# Substitutions in a minibinder against the ribonuclease P protein

The binder covers a surface of the bacterial ribonuclease P protein component formed by a helix, several strands and a lysine-rich loop, where hydrophobic side chains lie among basic ones. Every structure and outcome here is inferred by computation, and none is measured.

Target: MLPRSHRLNKKQDIEKVFRFGRSVYVGNLGLRLAPNKLPVSRFTVVVSLKVSKKAVERNRLKRRLREILRQEIMPAVKNGIDGLILTQKPLLELSFDELKQQTITLFKKARLI

Starting binder, 80 residues: GDLFRFFRLFERRLGKNNPAARRFFSFLRQFFRENGIDDDISADQLEALADAAEKFAERQGEPFDREIFEFFQLFFYLLE

Predicted complex (target, then binder):
């Protein structure tokens, strides 16, 4: 679970990342990012009905990605970034370790770790 | 509500230089009109819209443009 100060949750802030951000992808996992003016980076994990109509599956993917962010990303990530973690249906079939490695690779590709 | 505000925002952002995106947004606008969808879209209507959008994208051979996929995720996420 991400600390509250590191959660990107206001719709207008999410709109700004869509409007002004840029996206990086590794397979079926994406990161859309834009600068913020805060001393911390904030993230939200986007899992919509397009990924799965089953709430259980969406919530499981959200929990796994948030835990990976907490364990592997937040200790090393550059600050001052708002980011949207973008997901696709095939991610539902990955093991935790596979998802973790793709997430790490994604953030390295984005040059945030 | 925020349905049409988000729709126009995404349409303006994605539709300028992408004919496939313009066709997709034209489809969605037609769907809104035909189904009487307004800014206070219900959960059932949102699911029907998501289903229709998916079927349309499959028929078009999903464009290789990841920005349309980002639209799907963000638009439905913001409206849920």
């Amino acid at each position: 679970m991400l600390p509250r100060s590191h959660r990107l949750n206001k719709k207008q802030d999410i709109e700004k990342v869509f409007r002004f951000g840029r996206s990086v992808y590794v397979g079926n996992l994406g990161l859309r990012l834009a600068p913020n003016k805060l001393p911390v980076s904030r993230f939200t994990v986007v899992v919509s009905l397009k990924v799965s109509k089953k709430a259980v599956e969406r919530n499981r993917l959200k929990r796994r990605l948030r835990e990976i962010l907490r364990q592997e990303i937040m200790p090393a990530v550059k600050n001052g970034i708002d980011g949207l973690i973008l997901t696709q249906k095939p991610l539902l079939e990955l093991s935790f370790d596979e998802l973790k490695q793709q997430t790490i690779t994604l953030f390295k590709k984005a040059r945030l770790i | 509500g925020d349905l049409f505000r988000f729709f126009r925002l995404f349409e303006r952002r994605l539709g300028k230089n992408n004919p496939a995106a313009r066709r997709f947004f034209s489809f969605l606008r037609q769907f809104f009109r035909e189904n009487g969808i307004d800014d206070d879209i219900s959960a059932d209507q949102l699911e029907a819209l998501a289903d229709a959008a998916e079927k349309f994208a499959e028929r078009q051979g999903e464009p290789f443009d990841r920005e349309i996929f980002e639209f799907f995720q963000l638009f439905f996420y913001l409206l849920e």

At the start, binder helix 1 meets the target helix bearing E15 and F18, helix 4 crosses the strands, and helix 3 reaches the loop at target K53. Each round makes substitutions in the baseline, the best design so far, and is compared with it.

## Round 1: A43→R and F72→Q

What is the predicted binding consequence of A43→R with F72→Q?

Result: Enhanced binding. In binder helix 4, Q72 touches target K50 as the phenylalanine did, and a polar amide may suit that charged neighbour better. In helix 3, R43 approaches the like charge of target R58, which explains no gain. Binder F69 and Q73 add contacts, while Y77 and L78 lose hydrogen bonds. Both substitutions enter the baseline, their shares unknown.

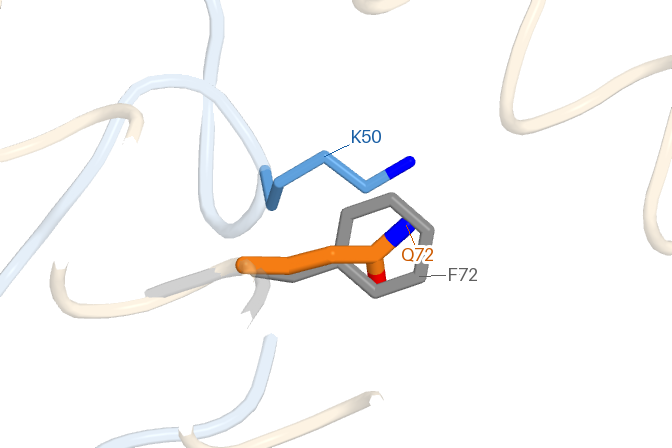
F72→Q beside target K50, with the old side chain gray, the new one orange and target residues blue. Only one of the repeated predictions is pictured each time, with dashes for its possible hydrogen bonds; a bond that most other predictions lack is treated as absent in the text.

## Round 2: L9→V and F76→Q

Do L9→V and F76→Q weaken predicted binding?

Result: Yes, greatly, and the binder cannot be placed reliably. In the baseline, L9 of helix 1 rests against target R19, and F76 of helix 4 against target K50. Both replacements offer less hydrocarbon to those long side chains, a possible cause. Neither is kept.

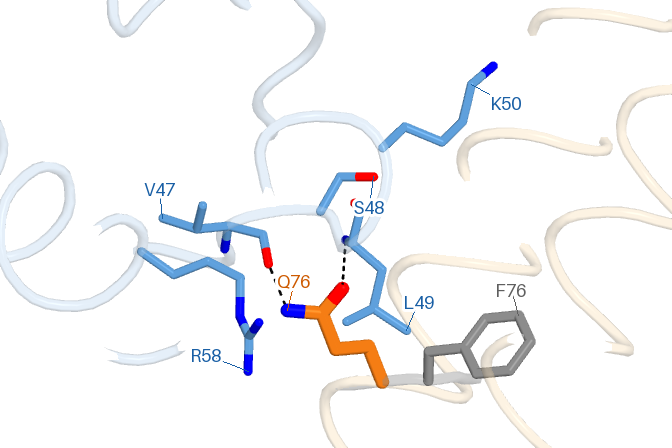
F76→Q near target V47, S48, L49, K50 and R58.

## Round 3: F6→Y, L9→F and L74→I

Do F6→Y, L9→F and L74→I weaken or strengthen the modelled association?

Result: They strengthen it. Binder F9 trades the leucine's contact with target R19 for E15 and F18, bringing two aromatic rings together. In helix 4, I74 stays on target F18 and exchanges I14 for L84. Y6 only grazes target K11 and E15, whereas F6 lay against E15. A better hydrophobic fit around F18 is plausible, though no substitution is isolated. All three join the baseline.

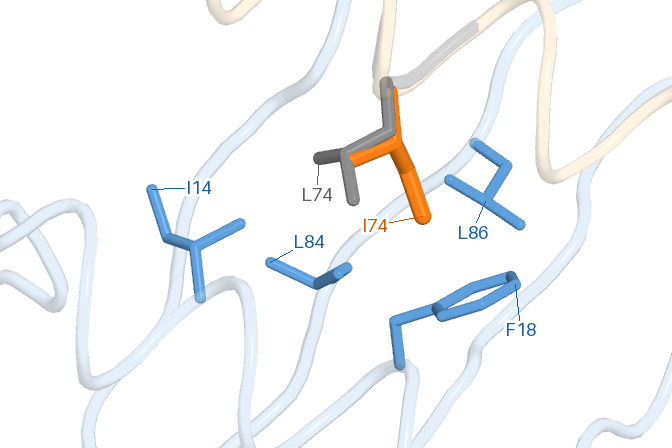
L74→I among target I14, F18, L84 and L86.

## Round 4: F32→M, R43→E and L46→A

Does the F32→M, R43→E, L46→A variant retain less predicted affinity than the baseline?

Result: Yes, far less, and its position on the target is uncertain. Alanine removes most of the side chain with which binder L46, in helix 3, meets target L49. F32, in helix 2, has no lasting target contact but might support the fold. Reversing the charge near target R58 brings no rescue. The baseline stands.

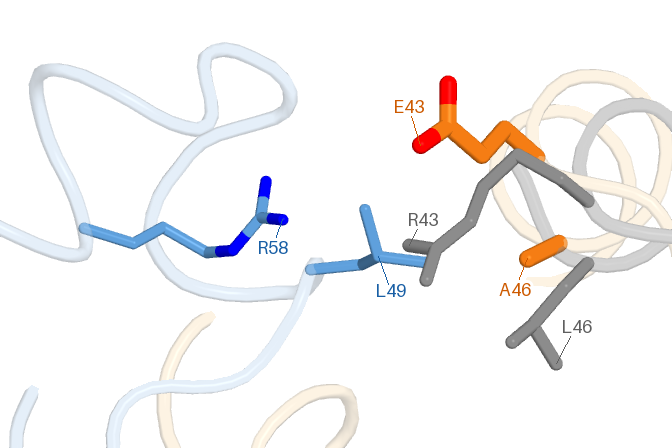
R43→E and L46→A laid onto the baseline's pose, near target L49 and R58.

## Round 5: R43→E and I74→V

What are R43→E and I74→V predicted to do to binding?

Result: They reduce it. Glutamate might be expected to pair with target R58, yet E43 makes no stable target contact. The shorter V74 keeps target F18 but loses L84, and binder E47 leaves target L49. Either substitution could be responsible, and both are dropped.

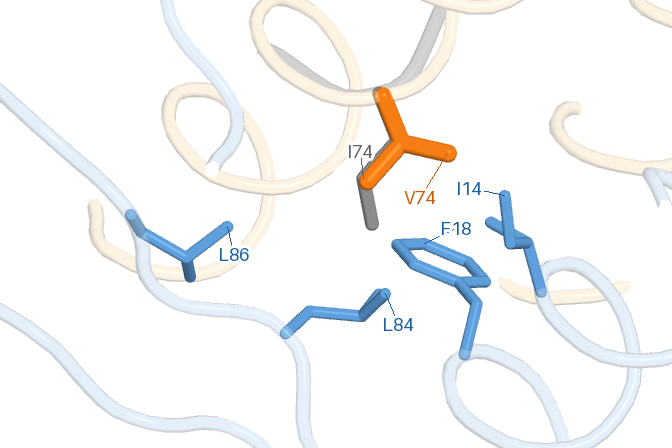
I74→V with target I14, F18, L84 and L86.

## Round 6: R43→F and L46→I

Is binding expected to weaken with R43→F and L46→I?

Result: Yes, sharply, with no dependable placement of the binder. Phenylalanine removes the like charge near target R58. Isoleucine keeps position 46 hydrophobic, but branching next to the backbone may suit helix 3, or the fit against target L49, less well than leucine. The baseline is unchanged.

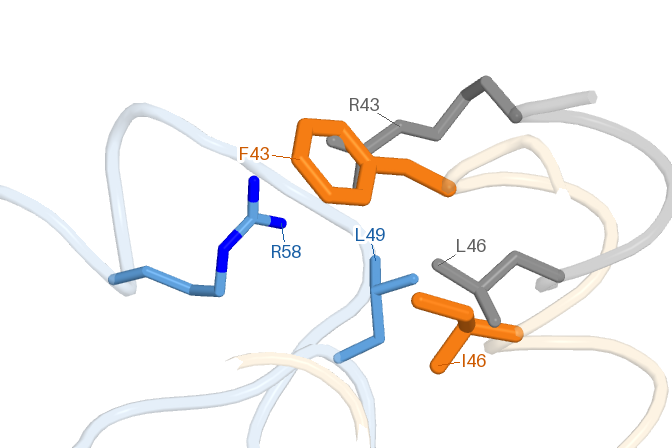
R43→F and L46→I superimposed on the baseline's pose, beside target L49 and R58.

## Round 7: E70→M, Y77→Q and L78→D

Do E70→M, Y77→Q and L78→D weaken or strengthen the predicted association?

Result: They weaken it severely, leaving the bound arrangement unresolved. All three lie in binder helix 4. Methionine cannot reproduce E70's hydrogen bonds to target S23 and Y25 or its salt bridge to R32. Glutamine removes the ring lying on target T44 and V46, and aspartate puts a charge where L78 meets target K11 and I14. Any of these could be costly, and none is kept.

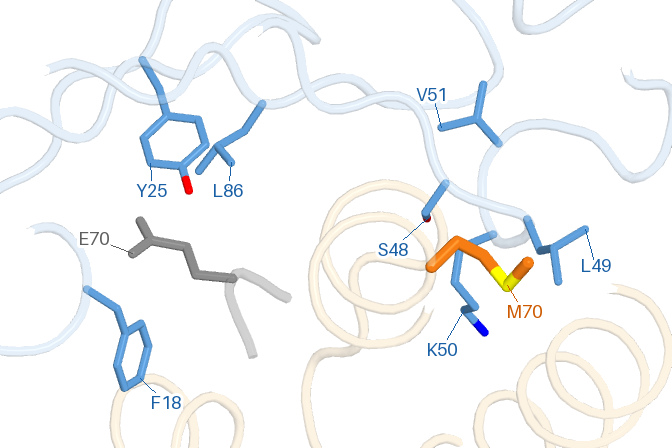
E70→M laid onto the baseline's pose, with target residues including F18, Y25 and L86.

## Round 8: L78→N and E80→D

With L78→N and E80→D, does the binder retain less computed affinity?

Result: Yes, much less, and no trustworthy complex emerges. Asparagine is a polar substitute for the leucine against target K11 and I14. At the binder's tail, E80 touches target S48 and L49 and hydrogen-bonds to the L49 backbone, which a shorter aspartate may struggle to reach. Both are discarded.

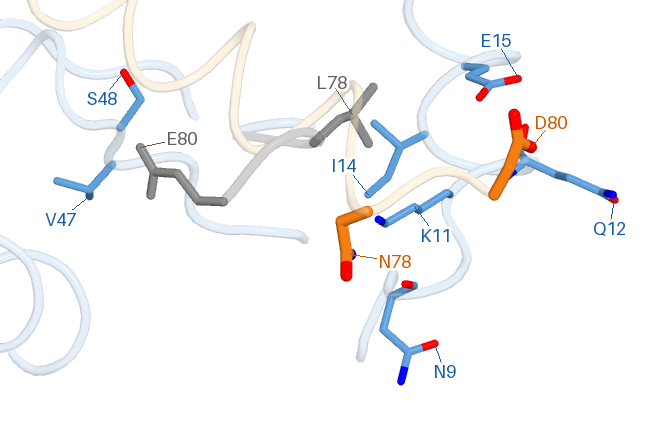
L78→N and E80→D placed on the baseline's pose, near target K11, I14, V47 and S48.

## Round 9: F64→W and L78→H

What is the modelled effect of F64→W with L78→H on binding?

Result: Greatly reduced binding. In a binder loop, F64 only brushes target Q88, and W64 makes no lasting contact. H78 still touches target K11 and I14, but the backbone hydrogen bond from position 78 to K11 is absent. A polar ring may fit here less well than leucine, although tryptophan could also contribute. The baseline holds.

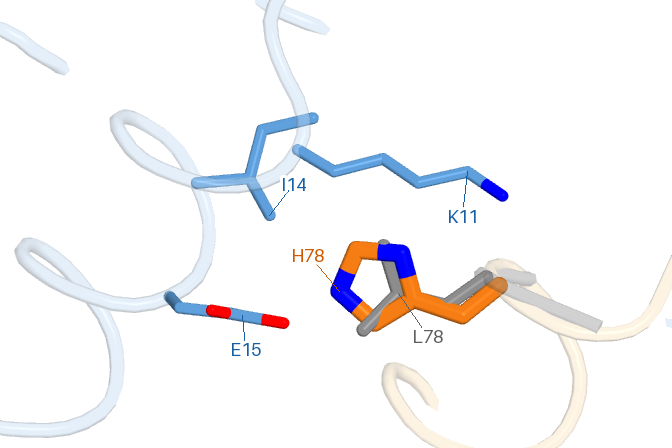
L78→H beside target K11, I14 and E15.

## Round 10: E54→D and E80→Q

Do E54→D and E80→Q weaken computed binding?

Result: No, they strengthen it. In binder helix 3, E54 only skims target K50 and K89, whereas the shorter D54 forms a salt bridge with K50. Q80 keeps the contacts with target S48 and L49 and adds a hydrogen bond to the V47 backbone, consistent with an amide's ability to donate one. Either may help, and both pass into the baseline.

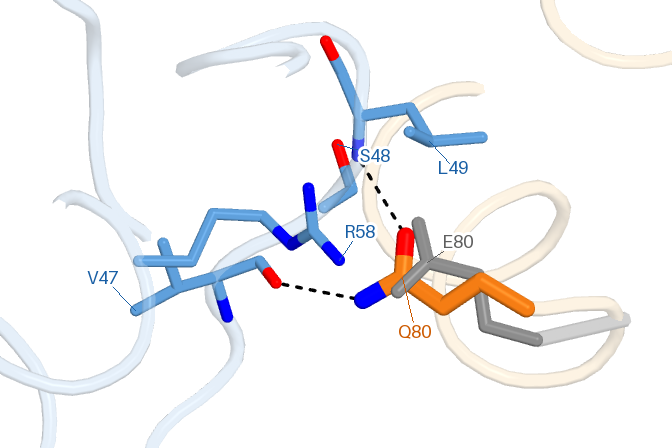
E80→Q near target V47, S48, L49 and R58.

## Round 11: R13→Y, R66→M and L78→D

Are R13→Y, R66→M and L78→D predicted to weaken or strengthen the association?

Result: They weaken it greatly. In helix 1, Y13 removes a like charge beside target R19, hydrogen-bonds to its backbone and reaches F18. In helix 4, M66 preserves the contact with target Y25. D78, however, loses target K11 and I14, making it the likeliest cause. Binder A50 and Q72 also lose hydrogen bonds to target K50. None is adopted.

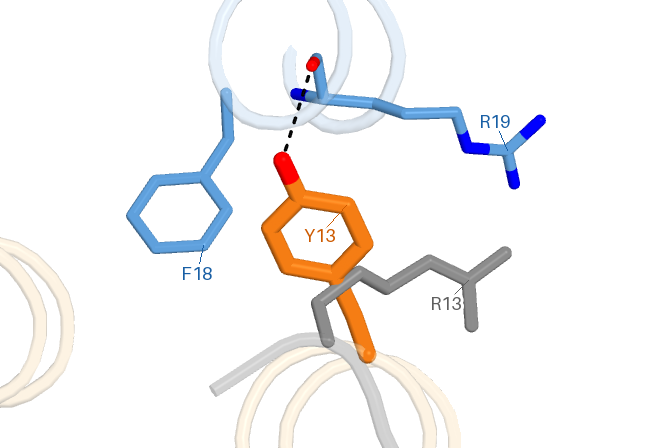
R13→Y beside target F18 and R19.

## Round 12: Q72→F and Q73→N

Does the Q72→F, Q73→N variant retain less predicted affinity than the baseline?

Result: Yes, far less. The restored phenylalanine touches target K50 but cannot make Q72's hydrogen bond to it. The shorter N73 bonds to the backbone of target T87 instead of to S48, and binder A50 loses its backbone bond to K50. The grip on the target loop appears to loosen, so both glutamines stay.

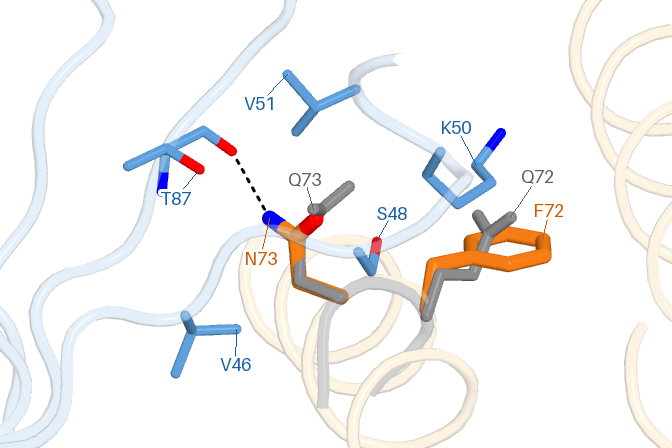
Q73→N and Q72→F with target V46, S48, K50, V51 and T87.

## Round 13: G1→S, K16→P and Q30→R

What binding consequence is predicted for G1→S, K16→P and Q30→R?

Result: Essentially unaltered binding. Binder positions 1 and 16 lie in loops and position 30 in helix 2. None engages the target consistently before or after, which probably explains the tolerance. The baseline remains.

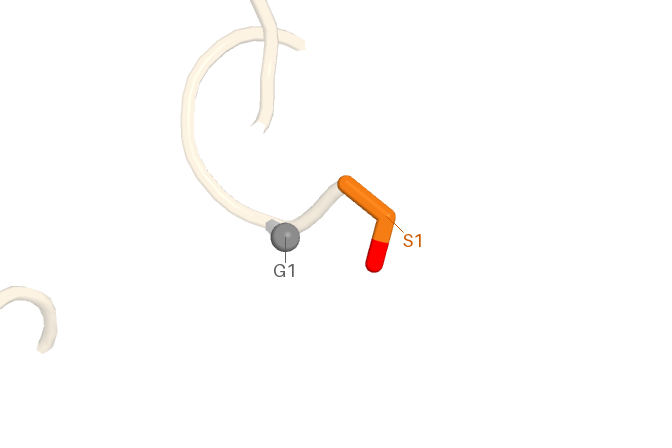
G1→S, with no target residue near enough to be drawn.

## Round 14: R13→K and D54→Y

Do R13→K and D54→Y weaken modelled binding?

Result: Yes, heavily. K13 stays against target R19, adding a hydrogen bond to its backbone and a contact with F18. Y54 lies against target K50 but cannot form a salt bridge, while binder Q72 and Q80 lose hydrogen bonds to K50 and V47. The damage seems to centre on the target loop. Neither is kept.

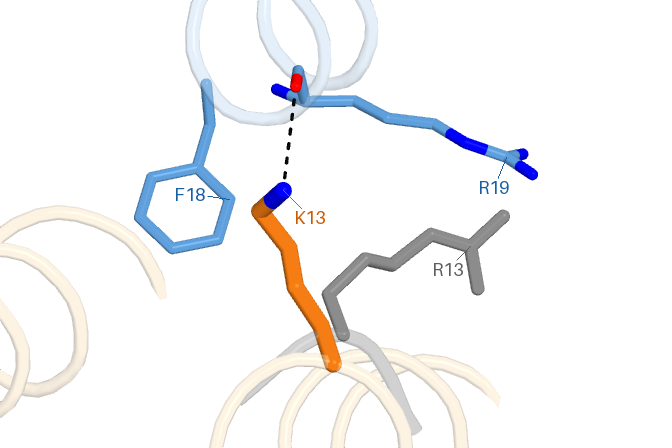
R13→K next to target F18 and R19.

## Round 15: L46→M and D54→N

Do L46→M and D54→N weaken or strengthen the computed association?

Result: They weaken it greatly. M46 makes only glancing contact with target L49. N54 resembles aspartate in shape, but offers target K50 a neutral hydrogen bond in place of a salt bridge. Binder A50 and Q80 also lose hydrogen bonds to the loop. Charge at 54 and shape at 46 may both matter, and the baseline stands.

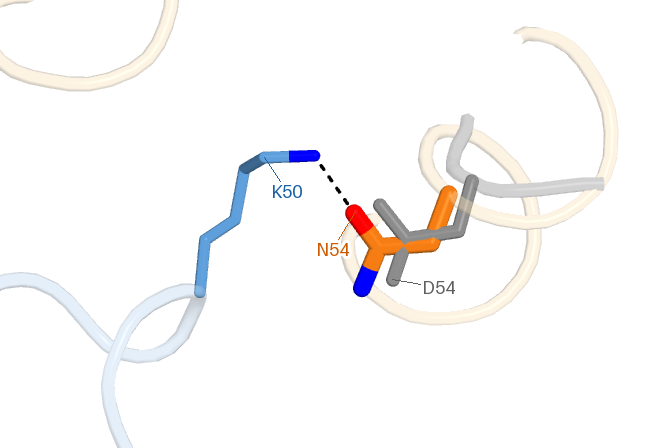
D54→N beside target K50.

## Round 16: Y6→R and I74→V

Does the Y6→R, I74→V variant retain less predicted affinity?

Result: No, it retains about the same. Binder R6 gains a salt bridge with target E15 but lies against the like-charged K11. V74 again loses target L84, and binder F9 shifts from F18 to R19. Either valine costs little, pointing to R43→E in round 5, or R6 offsets its cost. Neither is carried forward.

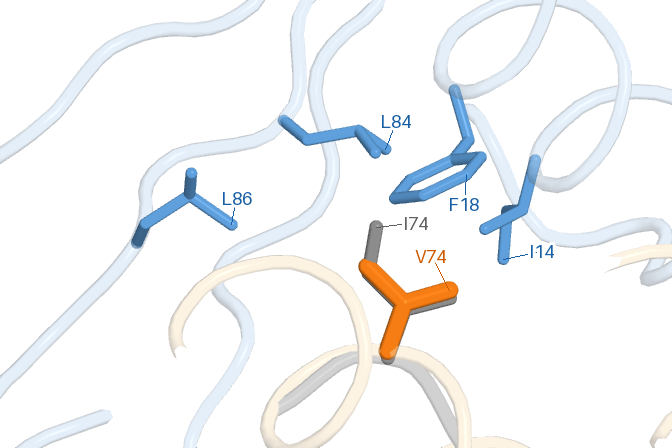
I74→V among target I14, F18, L84 and L86.

## Round 17: R13→Q and R43→W

How are R13→Q and R43→W expected to affect binding?

Result: They leave it about the same. Q13 touches target F18 and R19, and W43 lies against target L49 and R58. Two like-charge pairings disappear, and the contacts do not explain why no gain follows. The baseline is retained. Tolerance of tryptophan here hints that L46→I was the trouble in round 6.

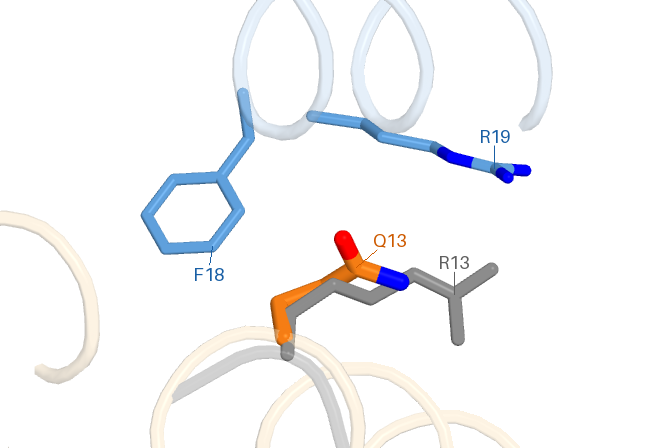
R13→Q beside target F18 and R19.

## Round 18: D54→F and I74→L

Do D54→F and I74→L weaken predicted binding?

Result: Yes, by a wide margin. Binder L74 keeps target F18 and L84 and adds V46. F54 touches target L49 and K50 but gives up the salt bridge, and binder A50 and Q72 lose their hydrogen bonds to K50. As in rounds 14 and 15, the lost charge is the likely cause. Both are dropped.

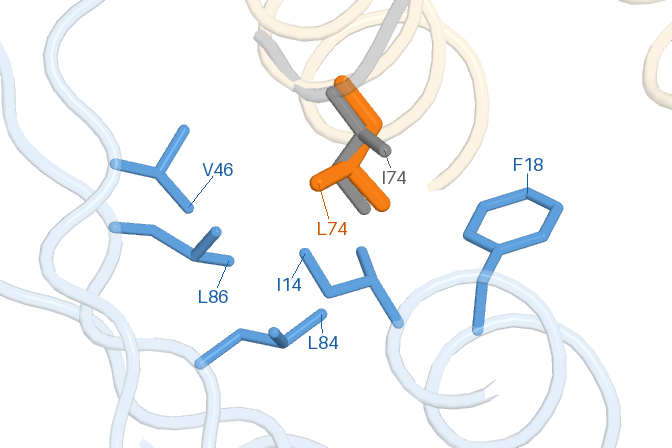
I74→L with target I14, F18, V46, L84 and L86.

## The final design

The best design overall comes from round 10 and carries F6→Y, L9→F, A43→R, E54→D, F72→Q, L74→I and E80→Q. It is predicted to bind far better than the starting binder, with a confidently modelled interface.

Final binder: GDLFRYFRFFERRLGKNNPAARRFFSFLRQFFRENGIDDDISRDQLEALADAADKFAERQGEPFDREIFEFQQIFFYLLQ

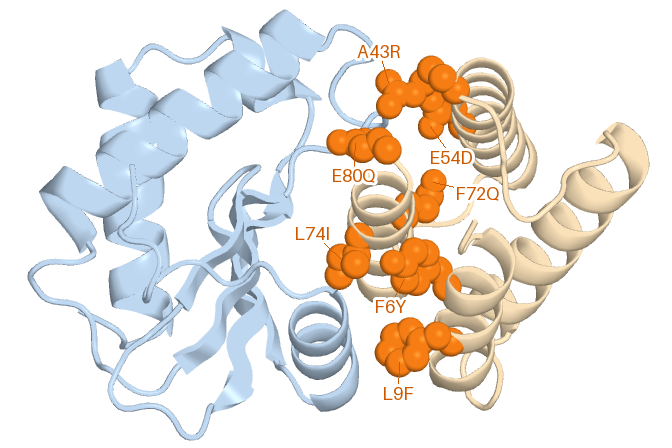
The whole final complex, with the target pale blue, the binder pale orange and side chains that differ from the start as orange spheres.

## What this target wants

Because substitutions come in groups, each preference is an inference. At the target loop, the predictions favor polar partners: aspartate at binder position 54 for K50, and glutamines at 72, 73 and 80 to hydrogen-bond with K50, S48 and the backbone. Binder D51 pairs with target K53, and E70 with S23, Y25 and R32.

Elsewhere they favor hydrophobic cover: leucine at 46 against target L49, leucine at 78 against K11 and I14, and F9, F10 and I74 around F18. Binder F76 and Y77 supply rings against target K50 and V46.

The predictions argue against neutralising position 54, making position 78 polar or reshaping L46, since every variant doing so fares far worse. Binder positions 1, 16 and 30 appear tolerant, and removing the like charges at 13 and 43 brings no predicted gain.